The starting design is a 125-residue nanobody, modelled against an HTH cro/C1-type domain-containing protein from Gemella. Nothing here is measured in a lab: structures and outcomes alike are computed.

Target sequence: MAPRNKHAKLQKRITDVCKANINFAILMGMSNVTLVKKLKDDGIWTTEEINKACKILQIPISEIPSYFF

Starting design: QVQLQESGGGLVQAGGSLRLSCAASGRTSRVLVMGWFRQAPGKEREFVAAILVFTDRTKYVDSVKGRFTISRDNSKNTVYLEMNSLKPEDTAVYYCGATRSLELDKTDTSDYAYWGQGTQVTVSS

The two are predicted to dock like this:
């Protein structure tokens, strides 16, 4: 099966703001491998991770469901 | 643990341009925001511009918007301040600052942990 990325909107935002996953991973304080796993359809994000990501990517609280869920 | 070295200052006529550089060395992986401050004689050091590393996110003080541009060369750990349309009131010592905070909106000197020695910019009328 071709993989589906439920985080497609989030991936686009990462690319727009940080230009590459590795740059966003550095800002998040996580490895690129970890980030890639979190961006898959079954990726899990903690509340703390979501909050930090939203600060970096300038995502309003009201839009969290559309980016992470 | 982080050393910052400014360069590029000098004397320029009003309306002119200068490009400042700030090279970071040492344990730079913890630096998330780099910025520029300036200090005119007898005044406190004031915020000019800042950039969140690895992004296009910037912040400027209102008096320099449209005239100054901050940028970063990620491969060289170097931040630049391109200053155009310079005015005599831009005359100051310009300092490079760095912080481990993600918060680009923090503009006080106390929010920055690392500082360079400064570079003089003098704008003649």
């Amino acid at each position: 099966m071709a993989p589906r990325n439920k985080h497609a909107k989030l991936q686009k935002r990462i690319t727009d703001v940080c230009k590459a996953n590795i740059n966003f991973a550095i800002l998040m304080g996580m490895s690129n491998v970890t980030l890639v796993k979190k961006l898959k359809d079954d990726g899990i994000w903690t509340t703390e991770e979501i909050n930090k990501a939203c600060k970096i990517l300038q995502i309003p609280i009201s839009e969290i469901p559309s980016y992470f869920f | 643990q982080v050393q910052l070295q400014e360069s590029g200052g000098g004397l320029v006529q009003a309306g002119g341009s200068l490009r400042l550089s700030c090279a970071a060395s040492g344990r730079t992986s913890r630096v998330l925001v780099m910025g520029w401050f300036r200090q005119a004689p007898g005044k406190e050091r004031e915020f000019v511009a800042a950039i969140l590393v690895f992004t296009d996110r910037t912040k400027y003080v209102d008096s320099v918007k449209g005239r100054f541009t901050i940028s970063r060369d990620n491969s060289k750990n170097t931040v630049y301040l391109e200053m155009n349309s310079l005015k005599p009131e831009d005359t100051a010592v310009y300092y490079c600052g760095a912080t481990r905070s993600l918060e680009l909106d923090k503009t006080d000197t106390s929010d920055y942990a690392y500082w360079g020695q400064g570079t003089q910019v003098t704008v003649s009328s």

Numbering is sequential along each chain, not by an antibody scheme. In the binder's CDR2, L52, F54 and T55 cover a largely nonpolar target surface around V17, I26 and L27, while D56 and R57 make polar contacts. CDR3 meets the target helix carrying K52, K55 and I56.

## Step 1: F54L+D56N+R57Y

Binder F54 rests on target N23, I26 and L27, D56 pairs with target K19, and R57 hydrogen-bonds to the target backbone at K55 and I56. Mutating all three gives a worse predicted binder. No reliable pose emerges, so the contacts cannot identify a culprit.

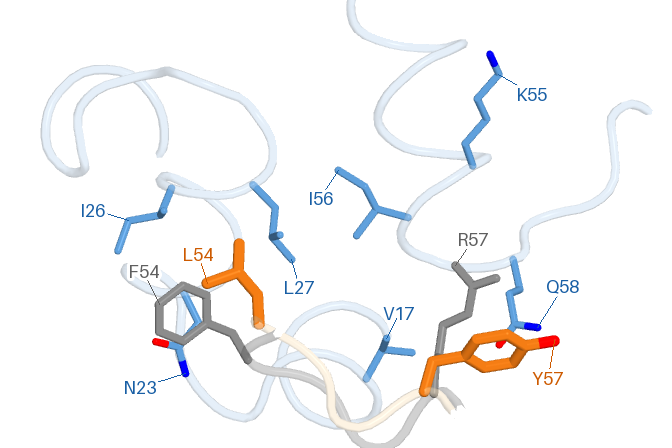
F54L and R57Y overlaid on the earlier pose near target I26, L27 and Q58, with old side chains gray, new ones orange and target residues blue. Each close-up shows one of several predicted models, with close polar atoms joined by dashes; the discussion ignores those that don't recur across predictions.

## Step 2: E103D

Binder E103 forms a salt bridge with target K55. The computed verdict on shortening it is inconsequential. Aspartate still reaches the lysine, which probably explains the tie. The starting design stays.

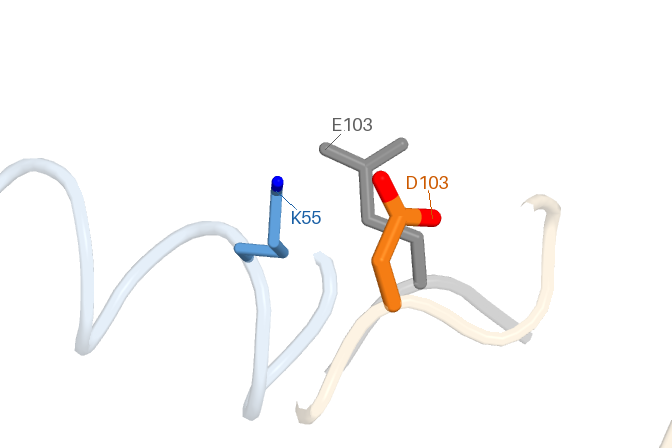
E103D beside target K55.

## Step 3: L32F+E103D

Binder L32, in CDR1, only grazes target L27, while E103 pairs with target K55. If you make both mutations, predicted binding goes up, and both carry forward.

F32 now lies against L27, D103 has no stable contact, and binder D56 gains a backbone hydrogen bond to target V17. Since E103D alone is neutral, the likely source of the gain is the larger ring reaching a nonpolar neighbour.

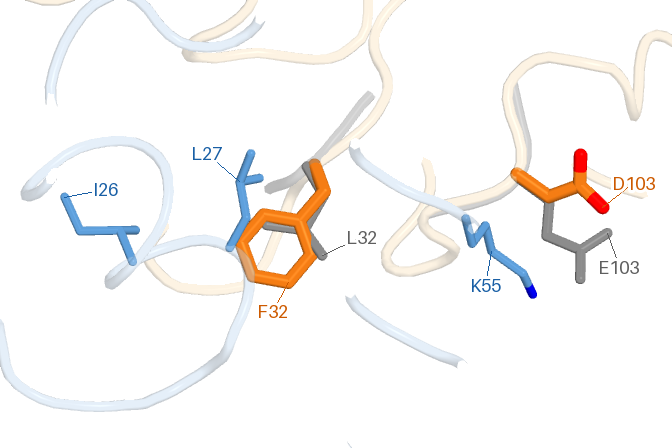
L32F and E103D with target I26, L27 and K55.

## Step 4: R57Y

Binder R57 touches target V17 and hydrogen-bonds to target Q58 and the backbone of K55 and I56. The model says tyrosine weakens the interface. Y57 bonds instead to target R13 and the L57 backbone, and binder D56 loses its bond to V17. The new bonds apparently do not repay the losses here.

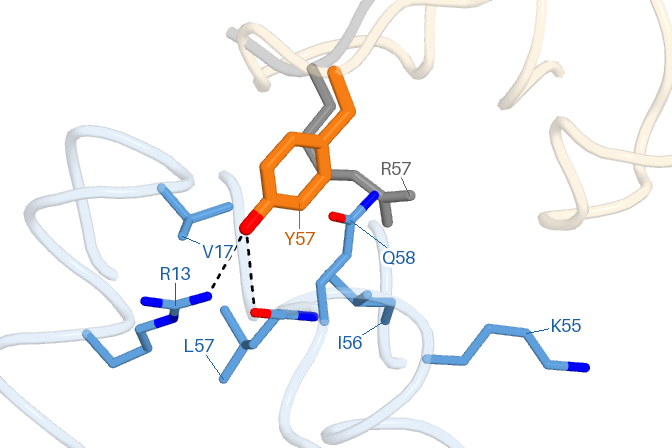
R57Y among target R13, V17, L57 and Q58.

## Step 5: F54H+L102N

Binder F54 covers target N23, I26 and L27, and L102 lies against target L27, K52 and I56. The variant is predicted to engage less tightly than the best design so far. H54 loses I26, and N102 loses K52 but bonds to the L27 backbone. Polar side chains probably suit this greasy surface poorly, though their effects cannot be separated.

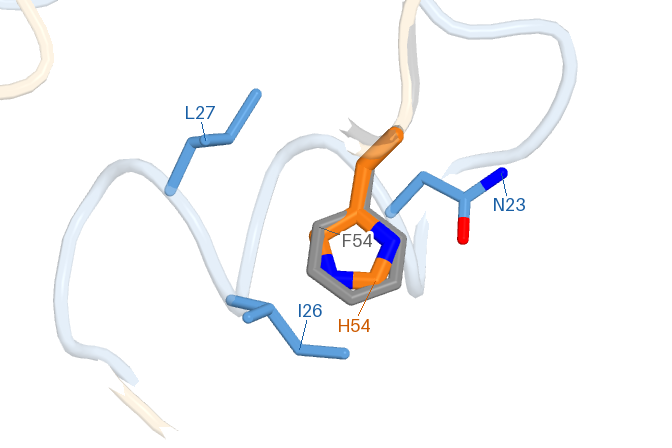
F54H against target N23, I26 and L27.

## Step 6: L102V

Binder L102, on target L27, K52 and I56, now changes alone. The prediction is a far better binder, and V102 carries forward.

Valine keeps all three partners. Binder D103 regains its salt bridge with target K55 and T55 reaches target C18, although R57 loses its bond to target Q58. The shorter side chain may let the loops settle closer while keeping the contact nonpolar.

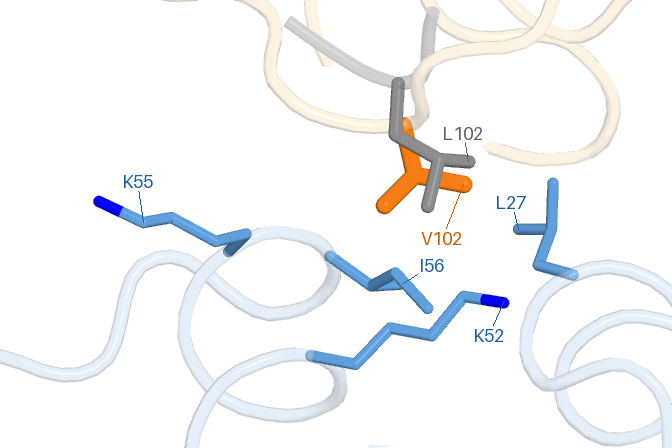
L102V with target L27, K52, K55 and I56.

## Step 7: D56L

Binder D56 makes a salt bridge with target K19 and a backbone bond with target V17. The predicted effect of leucine is inconsequential, so D56 stays. Leucine keeps the backbone bond and leans on K19, suggesting that packing can stand in for the charge pair.

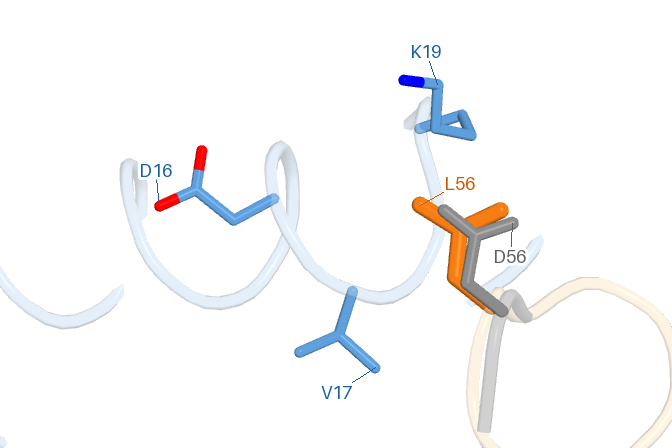
D56L near target D16, V17 and K19.

## Step 8: V33I+R57Y+S101G

Binder V33 and S101 have no lasting target contact, while R57 bonds to the target backbone at K55 and I56. Make these three mutations and predicted binding goes up. All carry forward.

Y57 lies against target V17, L57 and Q58, bonding to R13 and the L57 backbone. Binder I33 and G101 still make no lasting contact. Since R57Y alone loses in step 4, context seems to matter. Its companions or the earlier L102V may reshape the loops, but the contacts do not explain the reversal.

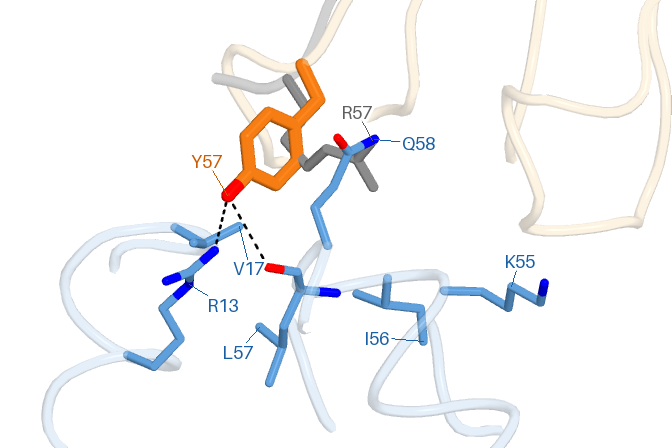
R57Y with target R13, V17, L57 and Q58.

## Step 9: F32M+T55V+Y57V

Binder F32 now covers target I26 and L27, T55 touches target V17, and Y57 spans target R13 and L57. The model says this trio greatly weakens the interface. M32 loses I26, V55 shifts to target C18 and L27, and V57 keeps only target Q58. Lost ring packing and hydrogen bonds could both contribute.

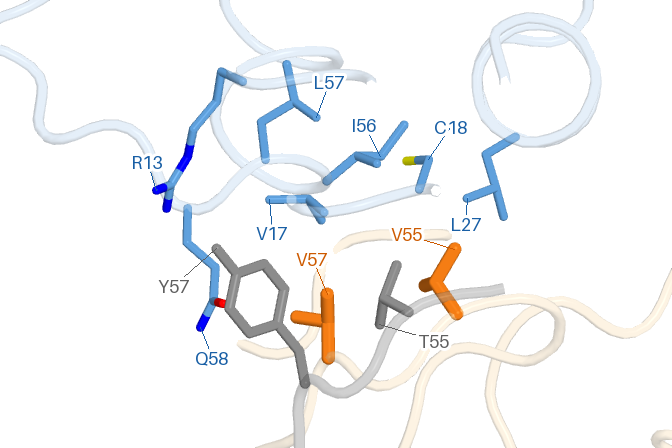
Y57V and T55V near target R13, V17, C18 and Q58.

## Step 10: F32Y+V102L

Binder F32 sits on target I26 and L27, and V102 on target K52 and I56. This variant is expected to engage far less tightly than the best design so far. Y32 loses I26, and although L102 keeps its partners, binder D103 loses target K55. That echoes step 6 in reverse, hinting that leucine displaces its neighbour, but the added hydroxyl may also cost.

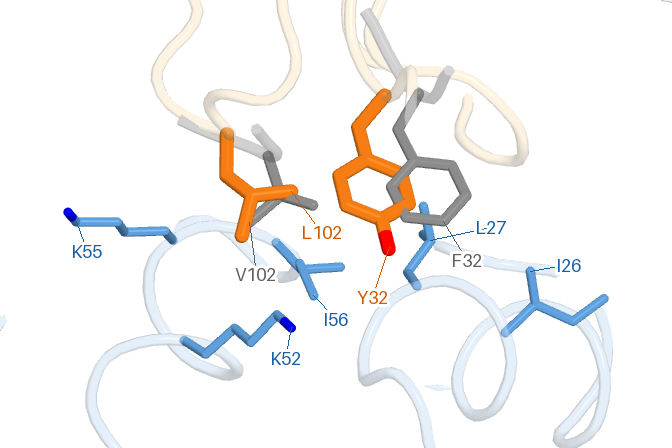
V102L and F32Y with target I26, L27, K52 and K55.

## Step 11: F54W

Binder F54 lies across target N23, I26 and L27. Tryptophan makes a worse predicted binder. Despite its size it loses I26, so the larger ring probably fits this patch less well.

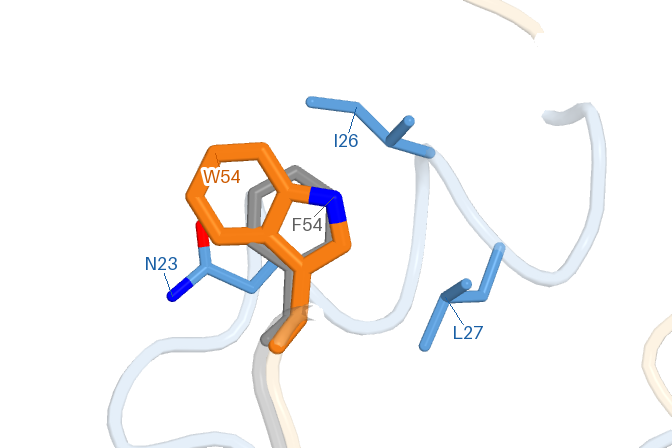
F54W beside target N23, I26 and L27.

## Step 12: T55M

Binder T55 rests against target V17. The computed verdict on methionine is strongly detrimental. The binder can no longer be placed with confidence, perhaps because a long side chain finds no room here.

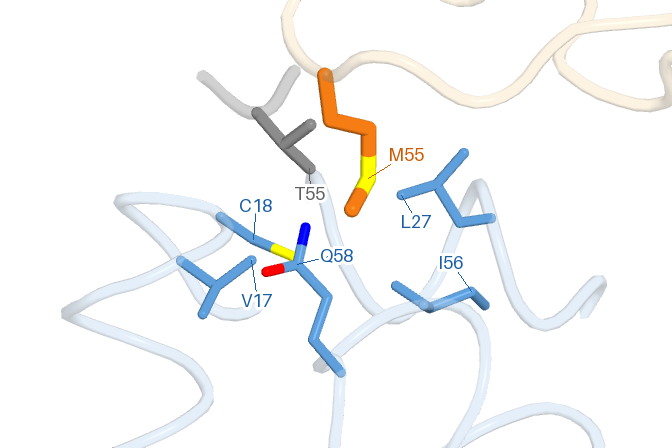
T55M near target V17, C18 and L27.

## Step 13: F32I+T55S+Y57D

Binder F32 contacts target I26 and L27, while T55 and Y57 share target V17. If you shrink all three, predicted binding drops sharply. Lost packing is a plausible cause, but there is no dependable pose to confirm it.

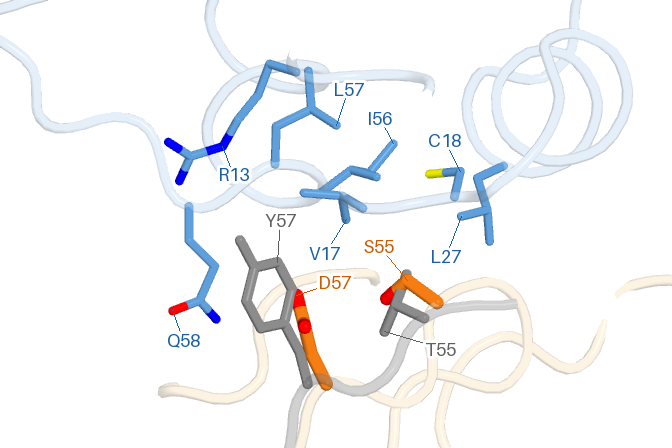
Y57D and T55S overlaid on the earlier pose near target R13, V17 and Q58.

## Step 14: F54V

Binder F54 again starts on target N23, I26 and L27. The model says valine weakens the interface. V54 trades I26 for target C18, and binder L52 loses target I56. Histidine, tryptophan and valine all miss I26, suggesting that phenylalanine's shape matters beyond its nonpolar character.

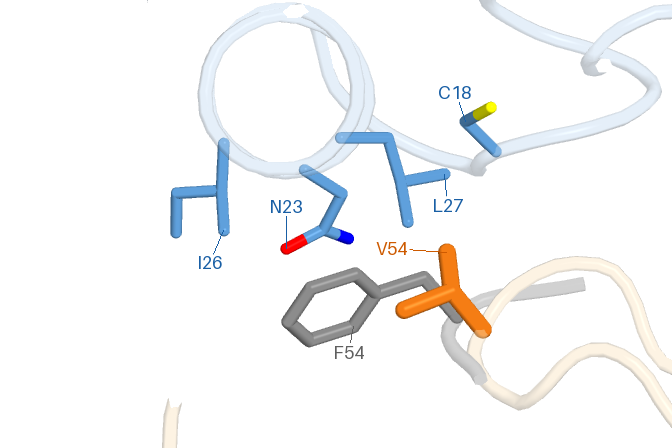
F54V with target C18, N23, I26 and L27.

## Step 15: F32L+V102A+D103Y

Binder F32 meets target I26 and L27, V102 meets target K52 and I56, and D103 pairs with target K55. The variant is predicted to hold far less tightly than the best design so far. Its pose is uncertain, though reduced packing and the missing charge may both matter.

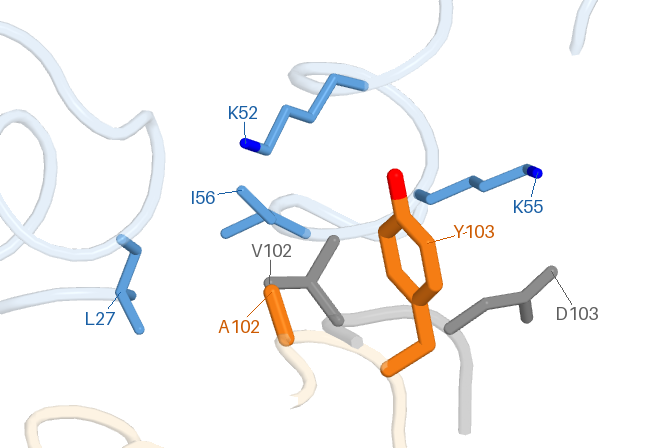
V102A and D103Y near target K52, K55 and I56.

## Step 16: F32L+T55S+Y57R

Binder F32 covers target I26 and L27, T55 touches target V17, and Y57 bonds to target R13. The prediction for this trio is a far worse binder. Two mutations restore starting residues, but without a trustworthy pose the loss cannot be traced to particular contacts.

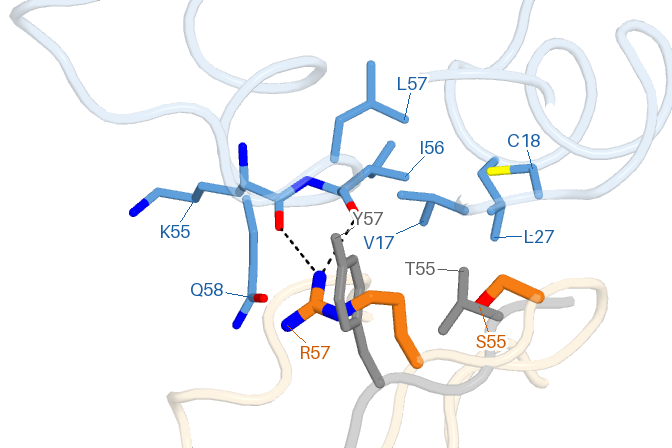
Y57R and T55S near target V17, I56 and Q58.

## Step 17: F32L+V102L+D103E

Binder F32 lies on target I26 and L27, while V102 and D103 hold target K52, K55 and I56. The computed verdict on reverting all three is strongly detrimental. No clear pose results, and the loss is consistent with undoing steps 3 and 6.

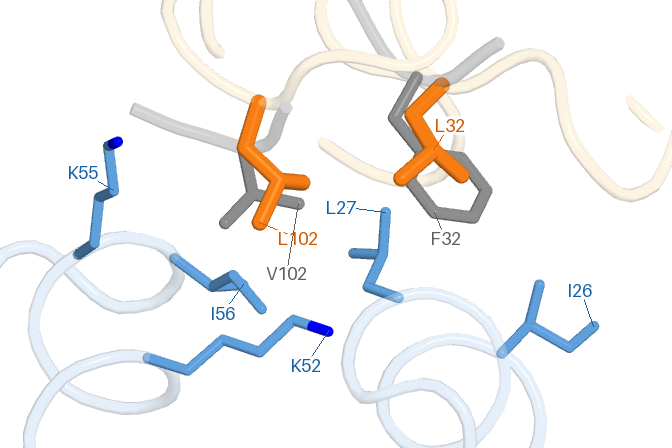
V102L and F32L with target I26, L27, K52 and I56.

## What this target wants

The overall best is the step 8 design, L32F+V33I+R57Y+S101G+L102V+E103D. It has a confidently modelled interface and is predicted to bind far better than the start.

Final design: QVQLQESGGGLVQAGGSLRLSCAASGRTSRVFIMGWFRQAPGKEREFVAAILVFTDYTKYVDSVKGRFTISRDNSKNTVYLEMNSLKPEDTAVYYCGATRGVDLDKTDTSDYAYWGQGTQVTVSS

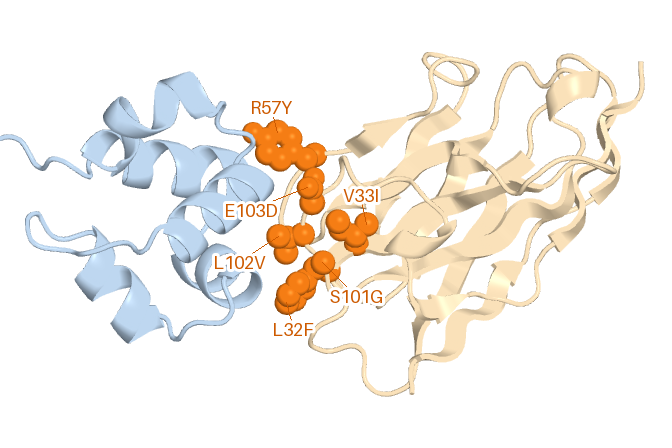
The final complex, with the target pale blue, the binder pale orange and mutated side chains as orange spheres.

The predictions favor phenylalanines at binder positions 32 and 54 over target I26 and L27, a compact threonine at 55 against target V17, and L52 and a short, nonpolar V102 on target I56. Around this core, they favor an acid at 103 facing target K55. Tyrosine at 57 reaches target R13 and L57, but is favored only in the design that also carries I33, G101 and V102. The charge at binder position 56 appears dispensable.

The predictions argue against resizing F54, lengthening T55 or returning to leucine at 102. They also disfavor every tested combination that replaces F32 or puts polar residues at 54 and 102.